# Stepwise mutation of an antibody Fv against a Paracoccus DUF6314 protein

The target is a DUF6314 domain-containing protein from Paracoccus.

Target sequence: MKGFDLSEFLGEWQVRRRISDAQTGLVTRFQGTAQISDNAFHETGMIQFQNQRLSSQRQYLLEWGDGVVEVRRPDGSPFITLEAQGIQRVVHHCGDDLYRGLFMFASNRRWAEIWTVQGPRKNYRSVSQYWR

Starting Fv, with VH and VL each numbered sequentially: VH: DVQLQESGPSLVKPSQTLSLTCSVTGDSVRRYQWSWIRKFPGNRLEYMGYVRANGSAVYNPSLKSRISITRDTSKNQYYLDLNSVTTEDTATYYCANSNRAYWGQGTLVTVSA VL: DIVLTQSPATLSVTPGNSVSLSCRASQSVSIFLHWYQQKSHESPRLLIKYTSTLESGIPSRFSGSGSGTDFTLSINSVETEDFGMYFCQQSYGNNFTFGGGTKLEIK

Folding the sequences together gives this model.
Amino acid sequence: MKGFDLSEFLGEWQVRRRISDAQTGLVTRFQGTAQISDNAFHETGMIQFQNQRLSSQRQYLLEWGDGVVEVRRPDGSPFITLEAQGIQRVVHHCGDDLYRGLFMFASNRRWAEIWTVQGPRKNYRSVSQYWR
Amino acid sequence: DVQLQESGPSLVKPSQTLSLTCSVTGDSVRRYQWSWIRKFPGNRLEYMGYVRANGSAVYNPSLKSRISITRDTSKNQYYLDLNSVTTEDTATYYCANSNRAYWGQGTLVTVSA
Amino acid sequence: DIVLTQSPATLSVTPGNSVSLSCRASQSVSIFLHWYQQKSHESPRLLIKYTSTLESGIPSRFSGSGSGTDFTLSINSVETEDFGMYFCQQSYGNNFTFGGGTKLEIK
């Protein structure tokens, strides 16, 4: 969407995620919340894998550029760049692992990210949905 | 490395506008967020606000009626304007980058009749 | 506004001993709590970001912990160069605030 403004996504989100591992056939589920501020993305919640429930969190730093948001790991290293577009694909290389992402910003109340991760010891797909 | 330098008057009369400039080298004011922070006598720090990468600004609510933070991308500078100052605005003013790892040296501004 | 209350206001310590400085938030700030050191006539220096992440170039004797509303800066084996003011700052949301500071001084 032209004229799309990523700052409209600031605030708190409900999150659910499903991770499907192609090597094992097993599914991991996550449910929790995410906070998007001008400086960071921070997500907390619970992972369910088989019969286990574990707490989980992840965070990224957000750095705003000219029409983009640079997403960095907490140590400052680069991860991806998101543009002011409603649907976009991103790629991140981590050693021999290839991360392919699809971001869909449906409205300021709903968005999603889909990842396919492939490497020597990884082959999984992740679908994350955010709403409020 | 990123360097920031505050400049502007050291003395401002009550009811006037305090105007400061932050000159940035080693990075672009088009990127990230760029902040103004002040330190009052007595070692109290106040976060005044910042300008976003898209040029919009976010202000401390206590200052919102009289503060403006703007930038000039061609000069690689950003600015603080604080209207209707009183002696309670006497402070050392700092500019800082978005993660506050780099700060200017600070400039003391005295508001006095 | 989210109020950050630092305690104690002043902490006297003999070099070589360890100390902990407290920062308490009036409401949760999640992990978005940062620590700064400021010595006389200097600009603030970032020590710890996001509760526990040590800034590059900061000695490993500094560490941070906590979450939500209660945060701690720890200095293991204080050195003479560590004396000065310490401030916490939260970046939750868009209205950032500082604590009132703790002065660390030689006993």
């Amino acid at each position: 969407m032209k004229g799309f403004d990523l700052s409209e996504f600031l605030g708190e989100w409900q999150v659910r995620r499903r991770i499907s591992d192609a090597q094992t056939g097993l599914v991991t589920r996550f449910q929790g919340t995410a906070q998007i501020s001008d400086n960071a993305f921070h997500e907390t919640g619970m992972i369910q894998f088989q019969n286990q429930r574990l707490s989980s969190q992840r965070q990224y730093l957000l750095e705003w550029g000219d029409g983009v948001v640079e997403v960095r790991r907490p140590d400052g290293s680069p991860f991806i760049t998101l543009e002011a577009q409603g649907i976009q694909r991103v790629v991140h290389h981590c050693g021999d692992d290839l991360y392919r992402g699809l971001f869909m910003f449906a409205s300021n109340r709903r968005w999603a990210e889909i990842w396919t991760v492939q490497g020597p010891r990884k082959n999984y797909r992740s679908v994350s949905q955010y709403w409020r | 490395d990123v360097q920031l330098q505050e400049s502007g008057p050291s003395l401002v009369k009550p009811s006037q506008t305090l105007s400061l400039t932050c000159s940035v080298t080693g990075d672009s004011v088009r990127r990230y967020q760029w902040s103004w922070i002040r330190k009052f006598p007595g070692n109290r720090l106040e976060y005044m606000g910042y300008v976003r990468a898209n040029g919009s600004a976010v202000y401390n609510p206590s200052l919102k009626s009289r503060i403006s933070i703007t930038r000039d991308t061609s000069k690689n500078q950003y600015y603080l304007d604080l209207n209707s100052v009183t002696t309670e605005d006497t402070a050392t003013y700092y500019c800082a980058n978005s993660n506050r790892a780099y700060w200017g040296q600070g400039t003391l501004v005295t508001v006095s009749a | 506004d989210i109020v950050l209350t630092q305690s104690p206001a002043t902490l006297s310590v003999t070099p070589g001993n360890s100390v902990s400085l407290s920062c308490r938030a009036s409401q949760s700030v999640s992990i978005f709590l940062h620590w700064y050191q400021q010595k006389s006539h200097e600009s603030p220096r970032l020590l710890i970001k996001y509760t526990s992440t040590l800034e590059s170039g900061i000695p490993s004797r500094f560490s941070g912990s906590g979450s939500g509303t209660d945060f701690t800066l720890s200095i293991n084996s204080v050195e003479t160069e560590d004396f000065g003011m310490y401030f916490c700052q939260q970046s939750y949301g868009n209205n950032f605030t500082f604590g009132g500071g703790t002065k660390l001084e030689i006993k």

All structures and binding outcomes here are computed, not measured, and may be mistaken.

## 1. VH R30V + VL Y92T

The double mutant VH R30V + VL Y92T ranks lower than the start, which remains the working design. It removes a positive charge from CDR-H1 and an aromatic ring from CDR-L3. Neither Fv is placed reliably on the target, so contacts cannot explain the difference.

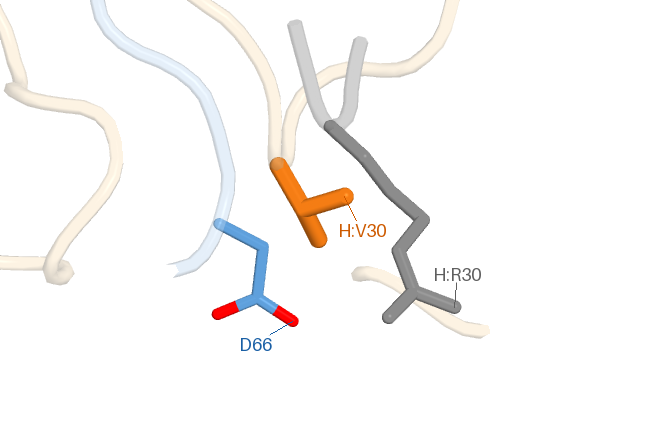
VH R30V beside target D66, with the old side chain gray, the new one orange and the target residue blue. Each close-up shows one of several predicted models, with close polar atoms joined by dashes; the text goes by what most predictions agree on, which may be fewer bonds.

## 2. VH R52W + VL N94D

VH R52W + VL N94D gives a poorer predicted binder and is dropped. A bulky ring replaces a CDR-H2 arginine and CDR-L3 gains an acid, making the Fv more negative. The binding geometry is uncertain both before and after.

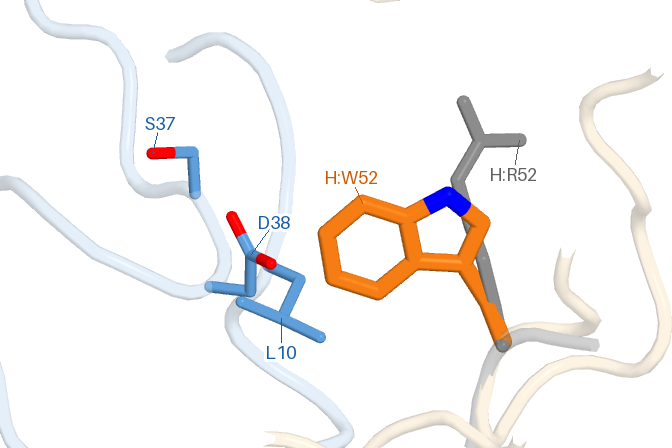
VH R52W near target L10, S37 and D38, with the old binder superposed on the new pose.

## 3. VH V29I

With VH V29I, the Fv is expected to be a much stronger binder, and it becomes the working design. The complex now has a defined arrangement, yet VH I29 makes no consistent contact with the target. Its extra carbon may act indirectly, perhaps by improving the packing that shapes CDR-H1.

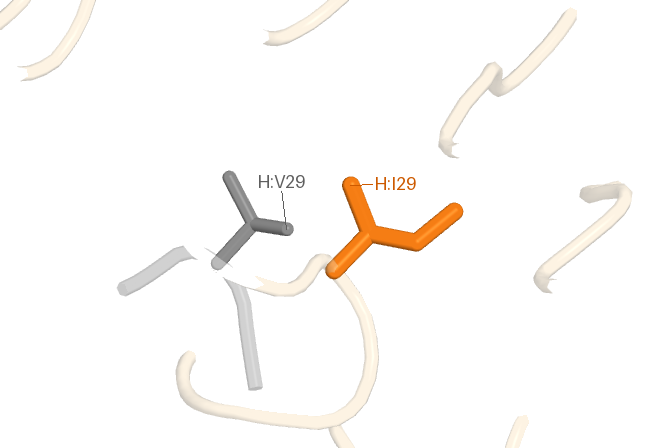
VH V29I, with no target residue near enough to draw.

## 4. VL S30Q + VL Y92L

VL S30Q + VL Y92L is predicted to be strongly damaging and is not kept. In CDR-L1, VL S30 hydrogen-bonds to target Q59, whereas the glutamine only grazes target Q35 and H42. In CDR-L3, the tyrosine's marginal contact with target H42 gives way to leucine packing against target Q35.

Meanwhile, VH R31 and VH R52 lose their packing against target G65 and D38, respectively, and VH N54 loses its hydrogen bond to target S7. These distant losses suggest that the whole Fv shifts.

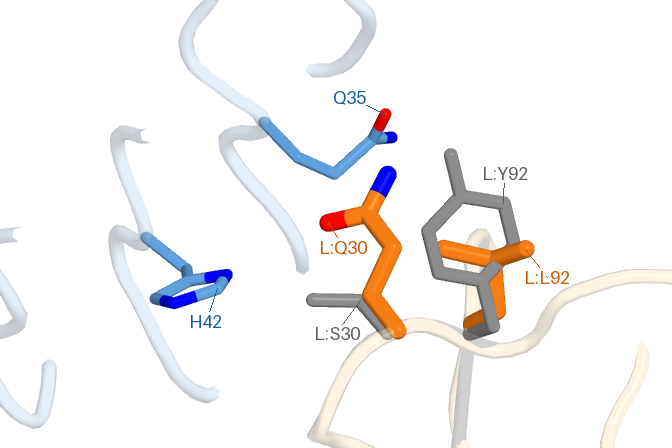
VL S30Q + VL Y92L near target Q35 and H42, with the old binder superposed on the new pose.

## 5. VH Y32F + VH Y50D + VL N94T

By the model, VH Y32F + VH Y50D + VL N94T is far less likely to bind, so it is set aside. Beforehand, VH Y32 rests against target E63 and shares a backbone hydrogen bond with target W64. VH Y50 packs against and hydrogen-bonds to target D38, which VL N94 only brushes. The variant cannot be placed reliably. Repulsion between VH D50 and target D38 is a plausible cause, though that mutation is not tested alone.

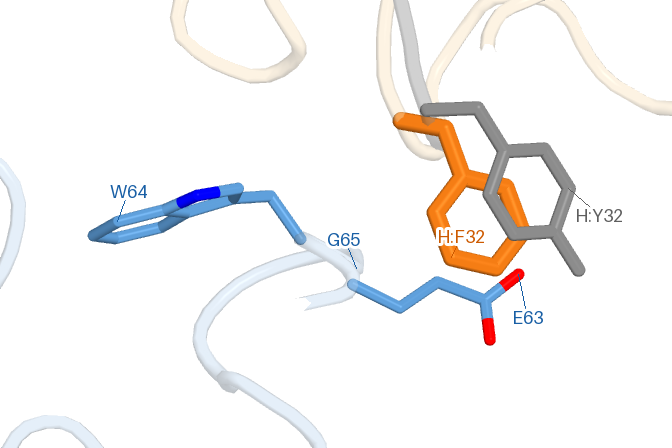
VH Y32F with target E63, W64 and G65, the variant overlaid on the earlier pose.

## 6. VL Y50H + VL N94D

The pair VL Y50H + VL N94D ranks far lower and is discarded. In the working design, VL Y50 of CDR-L2 lies against target L61, and VL N94 skims target D38. The variant has no dependable pose. Histidine may cover the leucine less well, and the new acid may repel target D38.

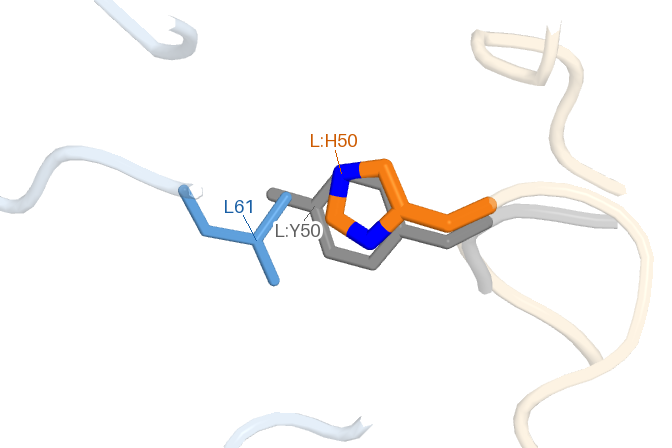
VL Y50H beside target L61.

## 7. VL S30Q + VL F32L

A much weaker binder is expected from VL S30Q + VL F32L, and the working design stands. The mutations replace a serine hydrogen-bonded to target Q59 and a ring resting on target A40. Because the variant's placement is uncertain, what the new side chains do here is unknown.

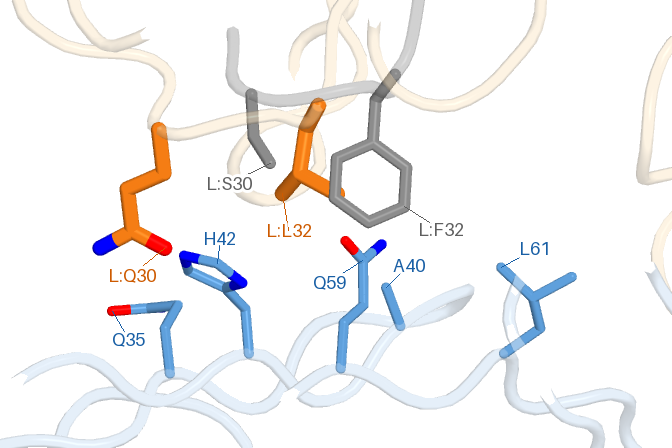
VL S30Q + VL F32L among target Q35, A40, H42, Q59 and L61.

## 8. VH Q33M + VH S98T + VL Y92L

VH Q33M + VH S98T + VL Y92L is predicted to be highly advantageous, and all three are carried forward. VH Q33 hydrogen-bonds to target N39 and the backbone of target D38, while the flexible, nonpolar methionine packs against that aspartate instead. VH position 98 has no persistent target contact in either form, and VL L92 gives up the tyrosine's light touch on target H42.

Around them, VH N99 gains a hydrogen bond to target N39 and VL F32 gains packing against target N39 and L61, although VL I31 leaves target Q59. A better fit around target D38 and N39 may explain the gain, which cannot be assigned to one mutation.

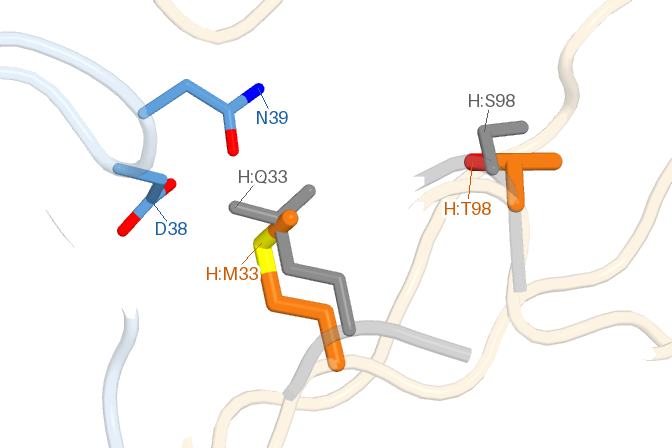
VH Q33M + VH S98T with target D38 and N39.

## 9. VH R30Y + VH R100Q

VH R30Y + VH R100Q makes a much poorer predicted binder, so both arginines stay. Two salt bridges disappear, from VH R30 to target D66 and from VH R100 to target E63. The tyrosine only grazes target G65 and D66, and the glutamine finds no stable partner.

VH R31 and VH Y32 also lose their hold on target E63, W64 and G65. New contacts from VL S30 to target H42 and VL I31 to target Q59 do not compensate, suggesting that charge pairing anchors VH on this acidic stretch.

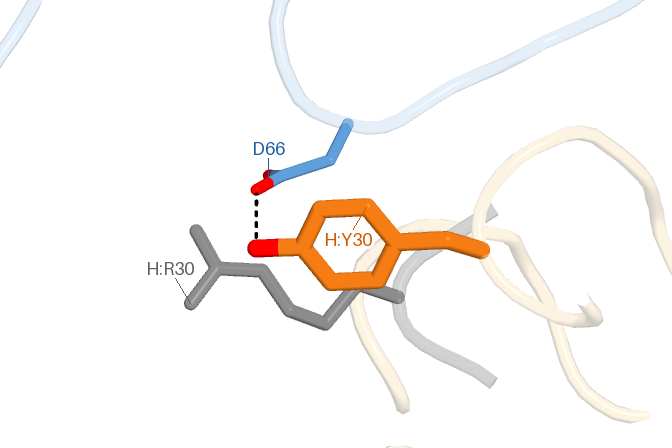
VH R30Y beside target D66.

## 10. VH R52F

VH R52F alone leaves the Fv far less likely to bind, by the model, and is rejected. The arginine packs against target D38 and forms a salt bridge with it. Phenylalanine offers bulk without charge, and no reliable pose remains, so the ion pair probably helps position CDR-H2.

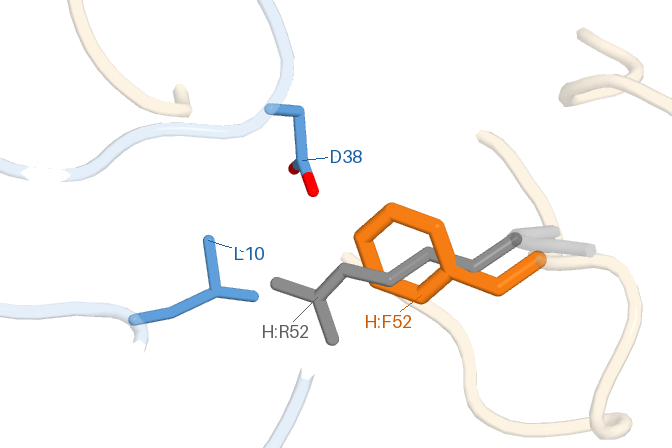
VH R52F with target L10 and D38, the variant overlaid on the earlier pose.

## 11. VL S30Q + VL F32L

On the current background, VL S30Q + VL F32L gives a better predicted binder and joins the working design. VL Q30 keeps the hydrogen bond to target Q59, and its longer side chain also packs against and hydrogen-bonds to target H42. VL L32 retains contact with target A40 but lacks the ring's packing against target N39 and L61.

The same pair ranks far lower in step 7. Only the mutations of step 8 separate the two backgrounds, so they may position CDR-L1 to make use of the glutamine's reach.

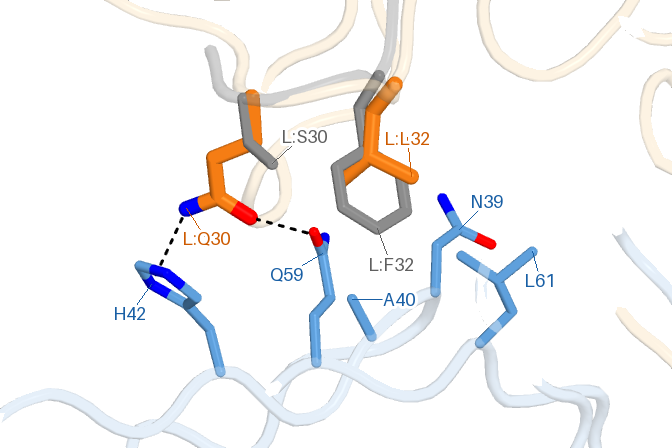
VL S30Q + VL F32L among target N39, A40, H42, Q59 and L61.

## 12. VL L32P

VL L32P is predicted to be severely damaging, and leucine is retained. Proline loses the packing against target A40, and hydrogen bonds from VL Q30 to target H42 and VH N54 to target D5 also go. VL S91 gains a hydrogen bond to target N39, while VH R100 approaches the like-charged target R72. Proline's constrained backbone may distort CDR-L1 and tilt the Fv.

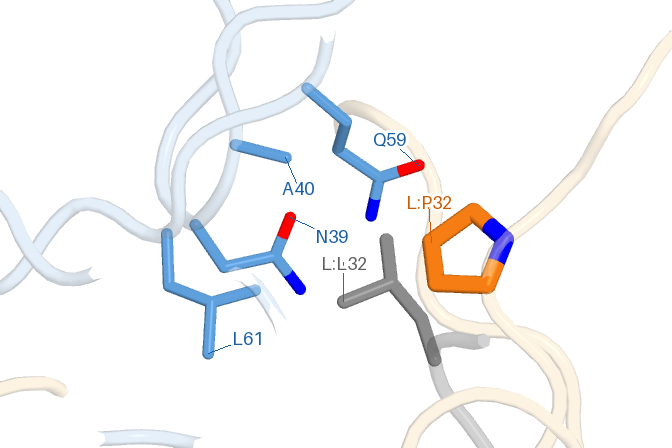
VL L32P with target N39, A40, Q59 and L61.

## 13. VH M33N

The VH M33N variant is expected to be a much weaker binder and is dropped. Methionine packs against target D38, which the shorter, polar asparagine scarcely reaches. Length and nonpolar surface appear to matter here, even beside a charged residue.

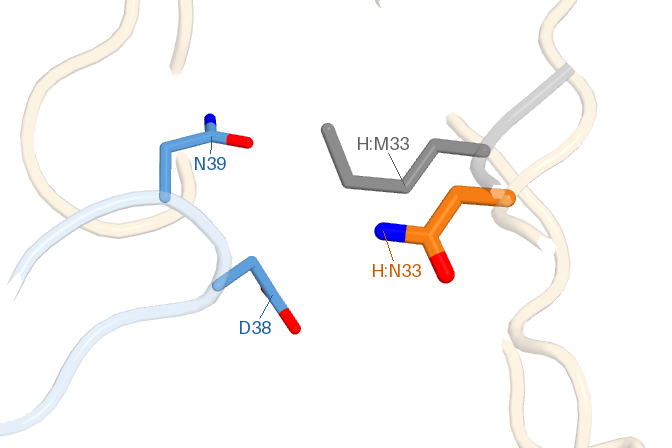
VH M33N beside target D38 and N39.

## 14. VH Y32K + VL F96V

With VH Y32K + VL F96V, the Fv ranks far lower, and neither mutation is kept. VH Y32 supplies packing against target E63 and a backbone hydrogen bond to target W64, while VL F96 lightly touches target N39. The variant has no trustworthy placement. Lysine could in principle pair with the glutamate, but losing either ring may cost more in packing or loop support.

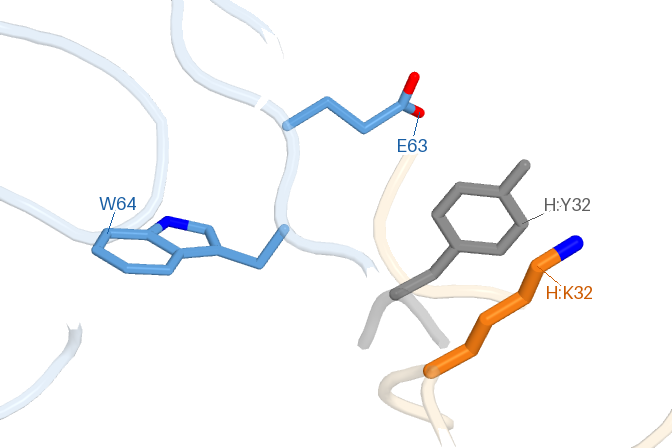
VH Y32K with target E63 and W64, the variant overlaid on the earlier pose.

## 15. VH M33R + VL Q30F

VH M33R + VL Q30F is a poorer predicted binder, leaving the working design unchanged. VH R33 trades packing against target D38 for a hydrogen bond to target N39, and VH N99 loses its own bond to that residue. VL F30 lies against target Q59 but cannot reproduce the glutamine's hydrogen bonds to target H42 and Q59. VL I31 gains packing against target L61, while VH Y32 leaves target E63. The new contacts seem not to repay those lost.

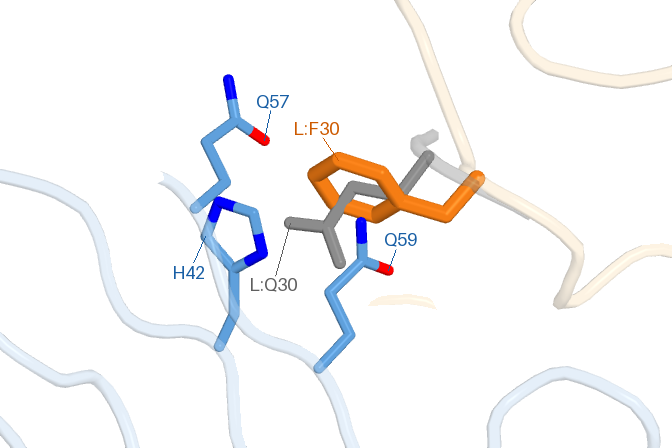
VL Q30F with target H42, Q57 and Q59.

## 16. VH A101G + VL S91N

By the model, VH A101G + VL S91N is more likely to bind, and both mutations are adopted. VL N91 preserves the serine's backbone hydrogen bond to target N39 and adds packing against it. VH position 101, in CDR-H3, has no lasting target contact before or after, while VH A53 newly meets target W64. Either the added packing or a loop adjustment allowed by glycine could contribute.

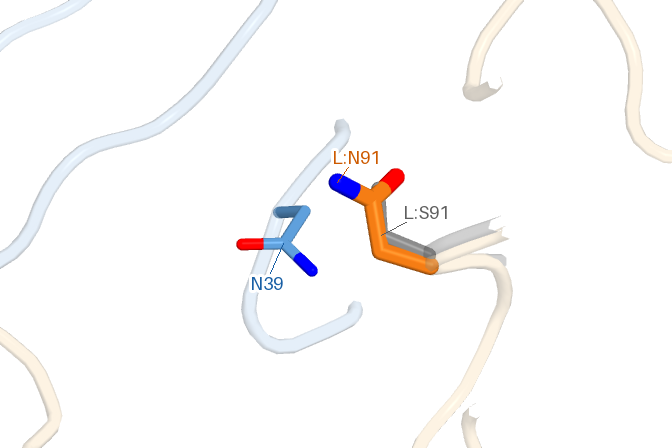
VL S91N beside target N39.

## 17. VH R31Y + VH Y32F + VH N54D

VH R31Y + VH Y32F + VH N54D is expected to be a far weaker binder and is not adopted. Packing at VH position 31 moves from target G65 to D66, and VH R30 loses its own packing there. VH F32 keeps the backbone bond to target W64 but no longer rests on target E63.

VH N54 hydrogen-bonds to target D5 and S7, whereas aspartate keeps only the latter bond and sets its negative charge near target D5. VH A53 also leaves target W64. Repulsion and lost packing may both play a part.

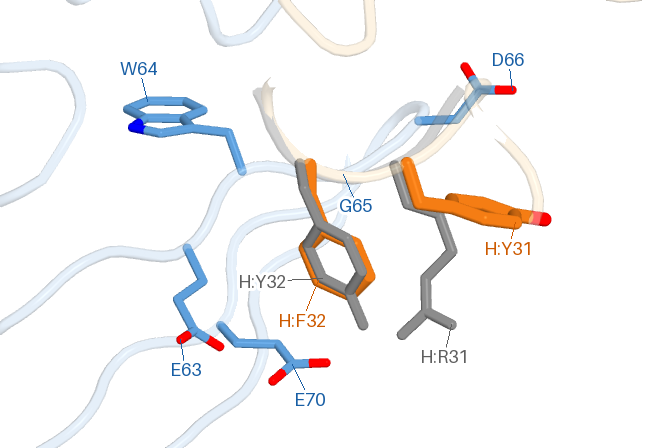
VH R31Y + VH Y32F with target E63, W64, G65, D66 and E70.

## The final design and what the predictions favor

The best design is that of step 16, which ranks far higher than the start and has a confidently modelled interface. It carries VH V29I + Q33M + S98T + A101G and VL S30Q + F32L + S91N + Y92L.

Final sequence: VH: DVQLQESGPSLVKPSQTLSLTCSVTGDSIRRYMWSWIRKFPGNRLEYMGYVRANGSAVYNPSLKSRISITRDTSKNQYYLDLNSVTTEDTATYYCANTNRGYWGQGTLVTVSA VL: DIVLTQSPATLSVTPGNSVSLSCRASQSVQILLHWYQQKSHESPRLLIKYTSTLESGIPSRFSGSGSGTDFTLSINSVETEDFGMYFCQQNLGNNFTFGGGTKLEIK

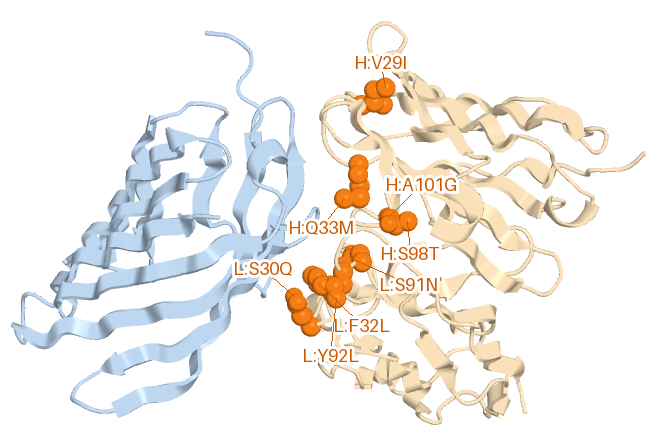
The final complex, with the target pale blue, the binder pale orange and side chains that differ from the start as orange spheres.

The predictions favor arginines at VH 30, 52 and 100, paired with target D66, D38 and E63, respectively. They also favor tyrosine at VH 32 along target E63 and W64, and a neutral hydrogen-bonding side chain at VH 54 for target D5 and S7. Target D38 and N39 are best surrounded by the packing of VH M33 and the polar groups of VH Y50, VH N99 and VL N91. Isoleucine is preferred at VH 29, apparently for indirect support.

In VL, the preferred design sets I31, L32 and Y50 against the nonpolar target P74, A40 and L61. VL Q30 bridges target H42 and Q59, but its pairing with VL L32 is favored only once the mutations of step 8 are present.

The predictions argue against removing the salt-bridging arginines, putting a short polar residue at VH 33 or placing proline at VL 32. Less certainly, since these occur only in combinations, they disfavor acids near target D5 or D38 and replacements for VH Y32.